Designing a nanobody against a DUF1871 protein

The target is a small DUF1871 domain-containing protein from Bacillales, and the sequence used here may be just one domain of it. The site in question is a mostly helical surface with adjoining loops, where acidic side chains sit among polar and hydrophobic ones.

Target sequence: MEAQQTNLLIMEELLKWDPLGYGVGSYETEVVDVLQAVHMYDTAIKLARKTQEIYEFSFEEMIPLSECEKMAKKLLEIKNSASSCEI

Starting binder, a 121-residue nanobody (VHH): EVQLVESGGGLVQAGGFLRLSCELRGSDKRRGGMAWFRQAPGKEREFVAGMGRTANYAEFVKGRFTISRDNAKSTVYLQMSSLKPEDTAIYFCARRLRPGDEYDPSGYDYWGRGTQVTVSS

In silico complex, binder last:
């Protein structure tokens, strides 16, 4: 899977996620930052904490860490599927 | 589409008071990343106060200025007291979309046009 397709799948998951209840389409800035974080962190807990920080900065509300971990696991599965090609 | 609109500047004597306002227009759900900067003639733009989980102030204004927020009006205020001639500057409202060094103006994504504060002796 090409890197562009991986990023599109990650963006698709994030864009439909409404963790604070403001409605789909309310998080476009945060989604871009989380996509960058997916490529910086290798573990669900590190990505989850970063995701929580990104949303908390913008909205001054905390997504529960367990919800951030659920999303982080999904995103890392997408990233890891892209890199599982045989050499 | 996102706009920052400052008001409340003016001419005031030393020891006086002003309240600056910054209205955030456009996005209505985000509250974070708001700050005040100032720029005196011949100087670089410098951080004055930031609105976050707790308020932060530059060393030079601590105790004289108070930053506050009215979320219903999407407005951040800078209440200035005990004003000194060295506080004379253009005051800018700024907003950062991402965490980082709040003192660094290059990290701010939106800026107002500024409001002039002039403190006479």
């Amino acid at each position: 899977m090409e890197a562009q397709q991986t990023n599109l799948l990650i963006m698709e998951e994030l864009l439909k996620w409404d963790p604070l209840g403001y409605g789909v389409g309310s998080y476009e800035t945060e989604v871009v930052d989380v996509l960058q974080a997916v490529h910086m962190y290798d573990t669900a807990i590190k990505l989850a904490r970063k995701t929580q920080e990104i949303y908390e900065f913008s909205f001054e509300e905390m997504i529960p860490l367990s919800e951030c971990e659920k999303m982080a696991k999904k995103l890392l599965e997408i990233k890891n599927s892209a890199s599982s090609c045989e050499i | 589409e996102v706009q920052l609109v400052e008001s409340g500047g003016g001419l005031v004597q030393a020891g006086g008071f002003l309240r600056l306002s910054c209205e955030l227009r456009g996005s209505d759900k985000r509250r974070g990343g708001m700050a005040w900067f100032r720029q005196a003639p011949g100087k670089e733009r410098e951080f004055v106060a930031g609105m976050g989980r707790t308020a932060n102030y530059a060393e030079f204004v601590k105790g004289r200025f108070t930053i506050s927020r009215d979320n219903a009006k999407s407005t951040v205020y800078l209440q200035m007291s005990s004003l000194k001639p060295e506080d004379t500057a253009i005051y800018f409202c700024a907003r950062r979309l991402r965490p980082g060094d709040e003192y660094d103006p290059s990290g701010y994504d939106y800026w107002g046009r500024g409001t002039q504060v002039t403190v006479s002796s």

All structures and outcomes here are computed rather than measured, with each sequence change judged by how a structure predictor scores the interface. Residues are numbered sequentially along each chain, not by an antibody scheme. Each candidate is built on the running best and compared with it, and its substitutions are kept only if it takes over that role.

Candidate 1 changes the binder's Arg53 to Ala in CDR2 and Leu97 to Tyr in CDR3. The starting design has no reliable placement on the target, so neither old residue has known partners. The candidate scores below the start. Its placement is also uncertain, which leaves no contacts to explain the drop.

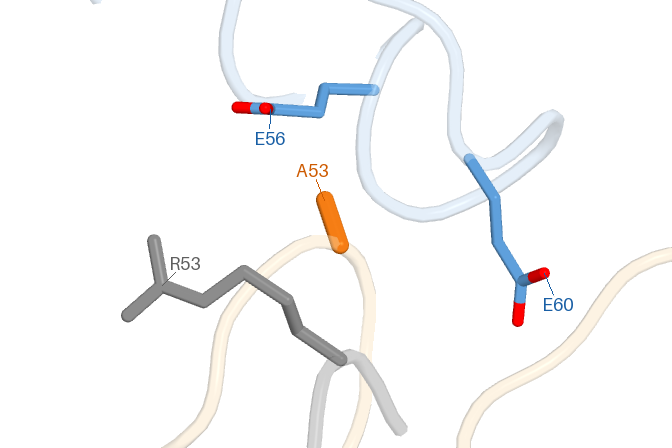
Arg53 to Ala with target Glu56 and Glu60, showing the old side chain in gray, the new one in orange and target residues in blue. In every panel, a dashed line is a polar contact in that particular model; some don't hold up in repeat predictions, and the text doesn't count them.

Candidate 2 changes Arg31 to Thr in CDR1, again at a position with no established contacts. It is inferior by the score and does not settle on the target either. Removing a positive charge might be unhelpful against an acidic protein, but that is only a guess.

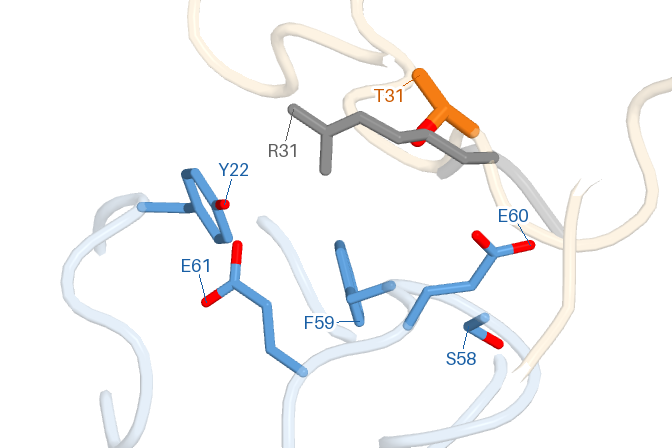
Arg31 to Thr, with target Tyr22, Ser58, Phe59, Glu60 and Glu61.

Candidate 3 combines Gly52 to Ser in CDR2 with Pro99 to Leu in CDR3, neither of which has a defined partner in the start. It outperforms the start in silico by a wide margin and becomes the running best. The nanobody now docks convincingly, with Ser52 against target Phe57 and Leu99 against target Glu53, Ile54 and Phe57. Leucine plausibly gives this greasy helical patch a hydrophobic partner with more reach than proline, while serine may steady CDR2. Since they arrive together, neither can take the credit alone.

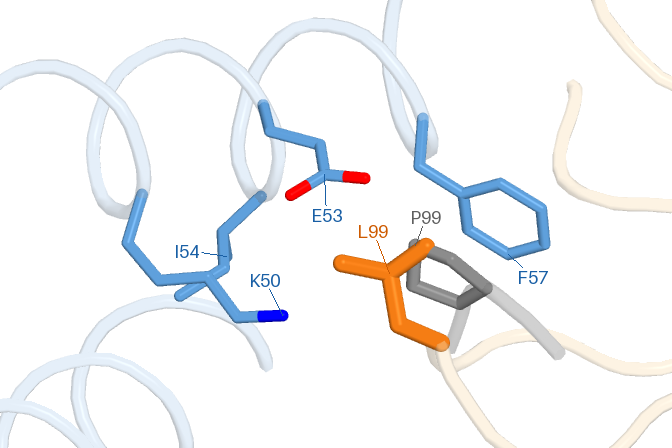
Pro99 to Leu, with target Lys50, Glu53, Ile54 and Phe57.

Candidate 4 makes two CDR3 substitutions, Leu97 to Lys and Leu99 to Val. Leu97 only grazes target Thr29, Phe57 and Ser58, while Leu99 rests on Glu53, Ile54 and Phe57. The result scores below the running best. Lys97 grazes the same residues, but Val99 reaches only Phe57. Binder Ser52 loses its contact with Phe57 and binder Gly32 its backbone hydrogen bond to that residue. Binder Arg31 trades target Glu60 for bonds to Phe59 and Glu61, and binder Lys29 picks up Tyr22. Valine may be too short for the patch, though the new lysine could also contribute.

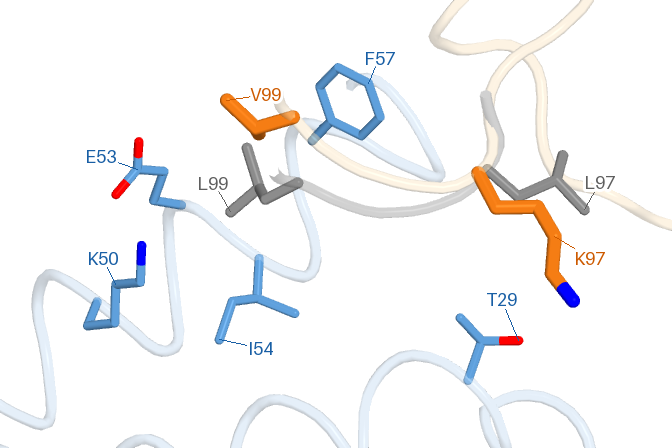
Leu99 to Val and Leu97 to Lys, with target Thr29, Glu53, Ile54 and Phe57.

Candidate 5 pairs Arg30 to Phe in CDR1 with Arg96 to Lys in CDR3. Arg30 forms a salt bridge with target Glu30, hydrogen bonds to the Ser26 backbone and lies against Ser58 and Phe59. Arg96 leans on target Phe57. This candidate is far inferior by the score, and the complex can no longer be placed reliably. Phenylalanine cannot make either of Arg30's polar bonds, and lysine keeps the charge at 96 but lacks arginine's flat guanidinium group. Either loss could be responsible.

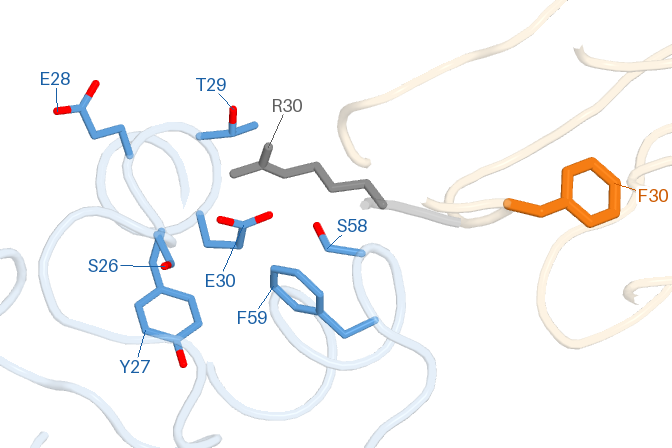
Arg30 to Phe, with the variant laid onto the earlier design's pose, near target Ser26, Glu30, Ser58 and Phe59.

Candidate 6 changes only Arg98 to His in CDR3, where the arginine touches target Thr29 and makes a salt bridge with Asp33. It scores above the running best and replaces it. His98 keeps the Thr29 contact, and both lies against Asp33 and hydrogen bonds to it. A compact ring may fit here more snugly than a long, flexible side chain while still satisfying the carboxylate. A salt bridge is not automatically the best way to meet an acidic residue.

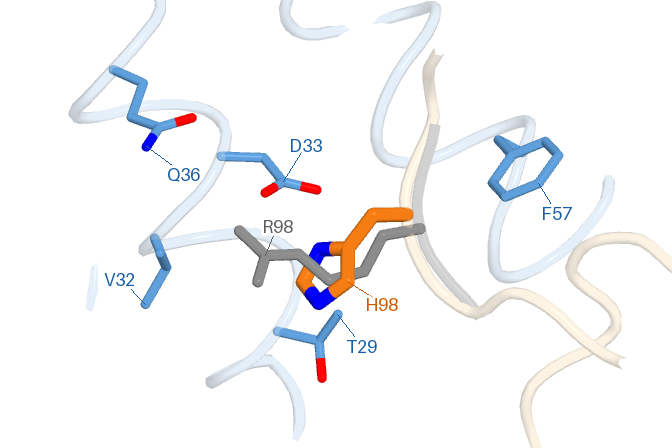
Arg98 to His, with target Thr29, Val32, Asp33 and Gln36.

Candidate 7 changes His98 to Gly, removing the ring that sits against target Thr29 and hydrogen bonds to Asp33. It underperforms badly in silico. Gly98 loses both partners and merely brushes Phe57. The likely lesson is that this position needs a side chain able to reach Asp33, as both histidine and arginine do, although glycine may also loosen the loop.

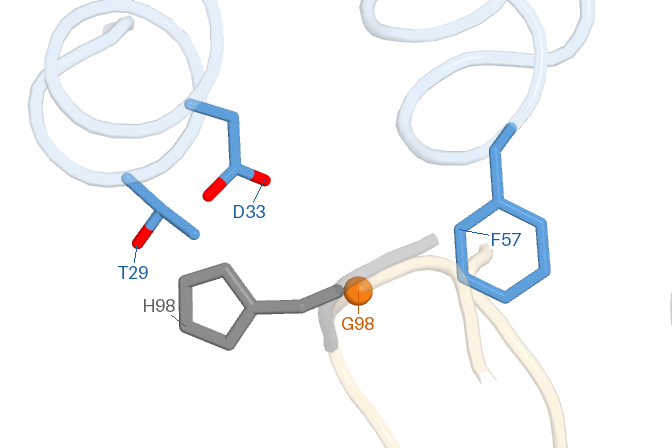
His98 to Gly, with target Thr29, Asp33 and Phe57.

Candidate 8 combines Arg31 to Gly with Arg53 to Ser. Arg31 touches target Glu60 and makes a backbone-to-backbone hydrogen bond with Ser58, while Arg53 lies against target Glu56 in a salt bridge. The pair scores far below the running best. Gly31 keeps the backbone bond, which needs no side chain, but loses Glu60, and Ser53 has no lasting contact. Binder Lys29 and Arg30 also come away from target Phe59. Stripping two positive residues from an acidic edge is the probable cost, though their shares cannot be separated.

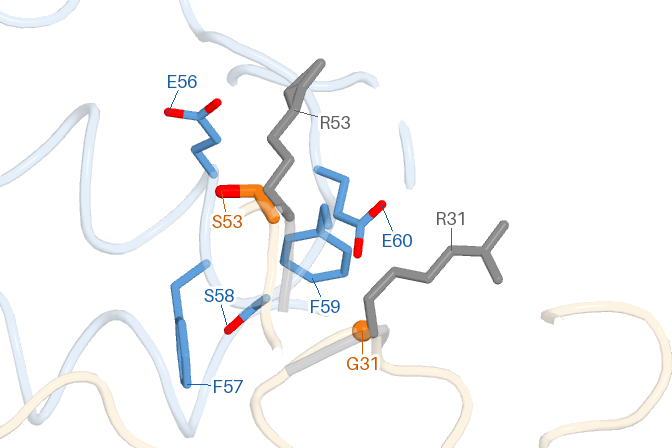
Arg31 to Gly and Arg53 to Ser, with target Glu56, Phe57, Ser58, Phe59 and Glu60.

Candidate 9 changes Gly33 to Trp in CDR1 and Leu97 to Trp in CDR3. Both old residues lightly touch target Phe57, and Leu97 also skims Thr29 and Ser58. By the score, the candidate is markedly inferior. Trp33 does press against Phe57 and Trp97 against Thr29, and binder Arg53 gains Glu60, while binder Lys29 loses Phe59. Those contacts do not explain so large a drop. Perhaps two bulky rings crowd the loops that surround Phe57.

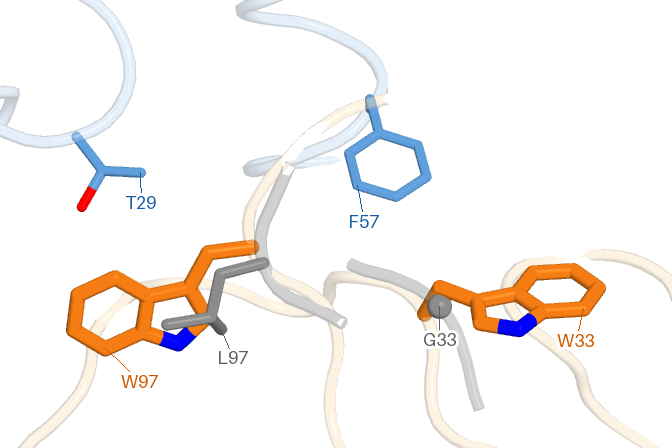
Leu97 to Trp and Gly33 to Trp, with target Thr29 and Phe57.

Candidate 10 changes Arg96 to Thr, at a position whose one partner is target Phe57. It scores far below the running best, and the predicted docking becomes unreliable. With no second substitution involved, this shows that Arg96 matters more than its single partner suggests. Arginine can lay its long chain and charged plane against an aromatic ring, which a short, branched threonine probably cannot imitate.

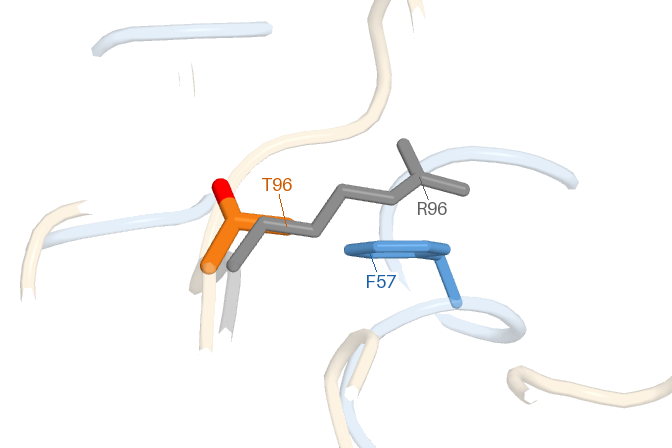
Arg96 to Thr, with target Phe57.

Candidate 11 pairs Lys29 to Arg in CDR1 with Gly107 to Asn in CDR3. Lys29 rests against target Tyr22 and Phe59, and Gly107 has no consistent contact. The candidate outperforms the running best in silico, so both substitutions carry forward. Arg29 has the same two partners, and Asn107 also stays off the target, so the contacts do not account for the gain. Guanidinium may sit better against the aromatic rings, or asparagine may influence the shape of CDR3.

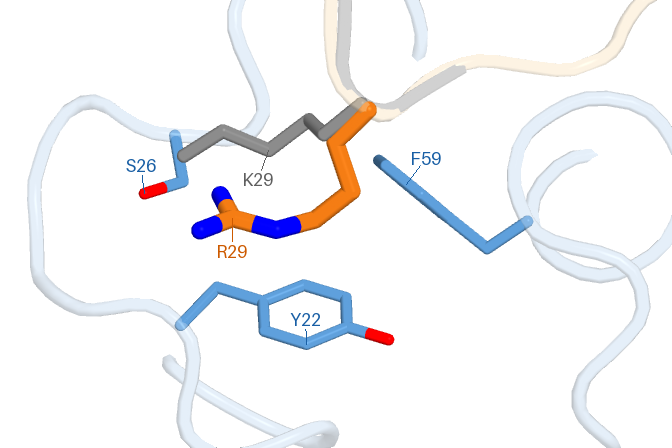
Lys29 to Arg, with target Tyr22, Ser26 and Phe59.

Candidate 12 changes Arg29 to Lys and Leu97 to Ile. Arg29 lies against target Tyr22 and Phe59, and Leu97 makes its glancing contacts with Thr29, Phe57 and Ser58. This combination is inferior by the score. Lys29 holds only Phe59, while Ile97 settles against Thr29. Binder His98 and Arg53 gain close contact with Thr29 and Glu56, respectively. The result fits a preference for arginine at 29, but the isoleucine cannot be ruled out as the cause.

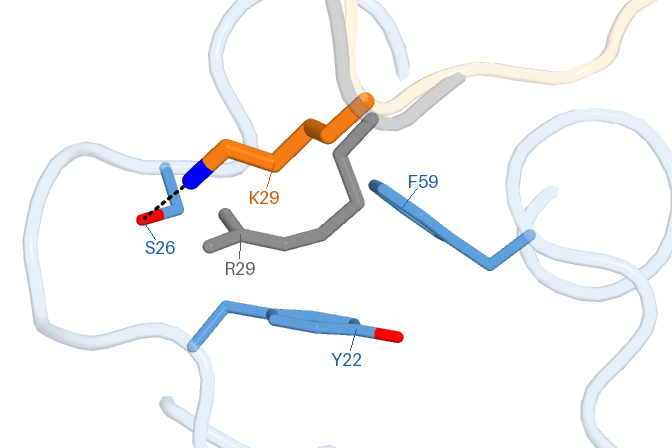
Arg29 to Lys, with target Tyr22, Ser26 and Phe59.

Candidate 13 combines Arg29 to Lys with Leu99 to Pro, altering the residue beside target Tyr22 and Phe59 and the one that spans Glu53, Ile54 and Phe57. It underperforms the running best in silico. Lys29 leaves both rings for target Ser26, and Pro99 keeps Ile54 and Phe57 but loses Glu53. Thinner coverage at both places is a reasonable explanation. The nanobody still docks with proline at 99, so leucine is not essential for placement in this background.

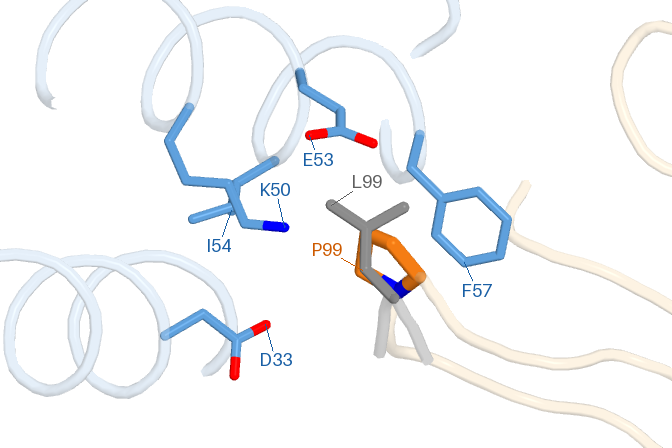
Leu99 to Pro, with target Lys50, Glu53, Ile54 and Phe57.

Candidate 14 makes two CDR1 substitutions, Arg31 to Leu and Gly33 to Asn. Arg31 touches target Glu60 and shares a backbone hydrogen bond with Ser58, and Gly33 just reaches Phe57. The candidate scores well below the running best, a large drop, and has no trustworthy docking. Leucine removes a positive charge beside a glutamate, and asparagine adds a side chain where the loop may need glycine's small size or flexibility. Either could disturb the way CDR1 meets the target backbone.

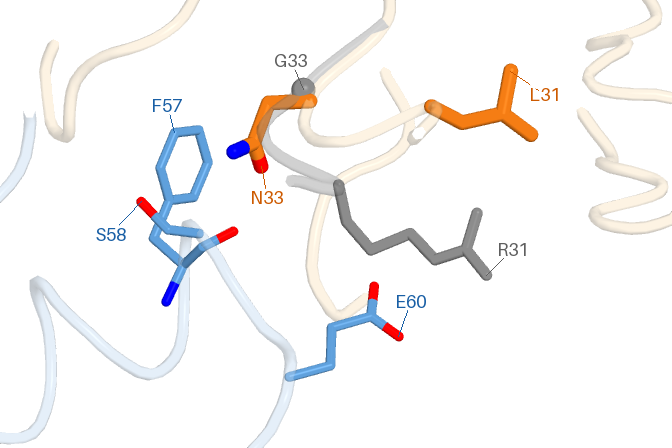
Arg31 to Leu and Gly33 to Asn, with the variant laid onto the earlier design's pose, near target Phe57, Ser58 and Glu60.

Candidate 15 changes Arg30 to Pro. Here the arginine bonds to target Glu30 and the Ser26 backbone, and lies against Thr29, Ser58 and Phe59. The substitution is far inferior by the score. Pro30 makes no persistent contact, and neighboring binder Arg31 loses both Glu60 and its backbone bond to Ser58, although binder Arg53 picks up Glu60. Proline probably does double damage, removing a well-connected side chain and constraining the backbone of CDR1.

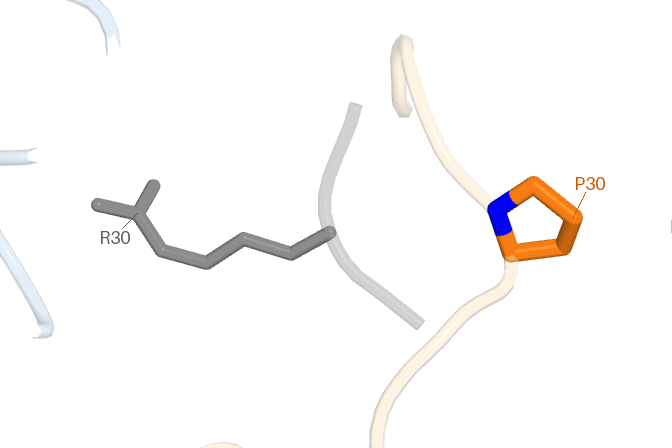
Arg30 to Pro, with the old binder laid onto the new pose and no target residue close enough to draw.

Candidate 16 changes Arg96 to Asn, replacing the side chain that leans on target Phe57. It underperforms heavily in silico. Asn96 hardly reaches the ring, and gains elsewhere do not compensate: binder Arg30 adds a hydrogen bond to Thr29, and binder Arg53 moves against Glu56. Together with the threonine result, this suggests that a short polar residue cannot stand in for arginine's reach and charge.

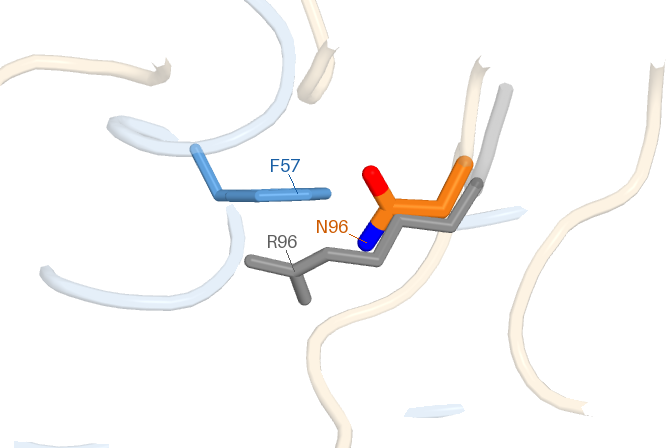
Arg96 to Asn, with target Phe57.

Candidate 17 pairs Arg29 to Lys with Leu99 to Gln. The arginine contacts target Tyr22 and Phe59, and the leucine covers Glu53, Ile54 and Phe57. The candidate scores below the running best. Lys29 retains only Tyr22. Gln99 keeps Phe57 and hydrogen bonds to target Lys50 but gives up Glu53 and Ile54, while binder Arg31 forms a salt bridge with Glu60. The new polar bonds apparently do not repay the lost packing, though either substitution could be responsible.

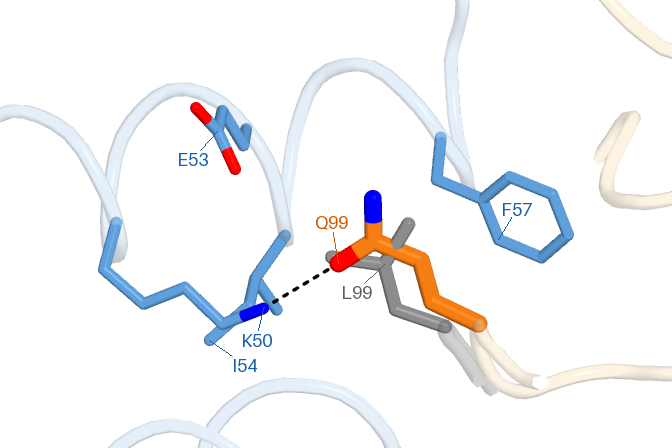
Leu99 to Gln, with target Lys50, Glu53, Ile54 and Phe57.

The overall best is candidate 11, which carries Lys29 to Arg, Gly52 to Ser, Arg98 to His, Pro99 to Leu and Gly107 to Asn. It scores far above the start and has a confidently predicted interface, though whether it really binds is unknown.

Final sequence: EVQLVESGGGLVQAGGFLRLSCELRGSDRRRGGMAWFRQAPGKEREFVAGMSRTANYAEFVKGRFTISRDNAKSTVYLQMSSLKPEDTAIYFCARRLHLGDEYDPSNYDYWGRGTQVTVSS

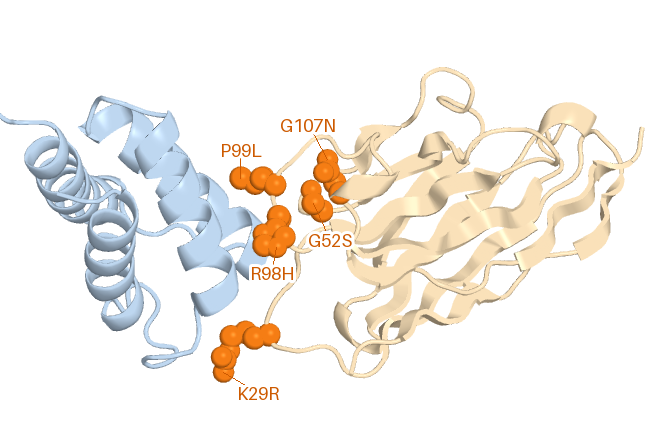
The whole final complex, with the target in pale blue, the binder in pale orange and side chains that differ from the start as orange spheres.

The predictions favor a binder that surrounds target Phe57 and meets the nearby acidic residues with positive or hydrogen-bonding side chains. In CDR3, that means arginine at 96 against Phe57, histidine at 98 bonded to Asp33, and probably leucine at 99 across Glu53, Ile54 and Phe57. In CDR1, it means arginine at 30 for Glu30 and the Ser26 backbone, and a loop shape that lets binder residues 31 and 32 hydrogen bond to the backbone of target Ser58 and Phe57. The evidence is strongest at 30, 96 and 98, where single substitutions isolate the effect. With less certainty, the predictions also favor arginine at 29 against Tyr22 and Phe59, at 31 beside Glu60 and at 53 paired with Glu56. The binder's framework Arg69 adds an untested salt bridge to Glu60.

The predictions disfavor short polar residues at 96, glycine at 98 and proline at 30. Candidates that enlarge Gly33, replace Leu97, or put a smaller or polar residue at 99 also fall behind, although always alongside another substitution. Extra bulk or an added polar bond is no guarantee of tighter predicted binding, so preserve the arginine contacts and the fit around Phe57 first.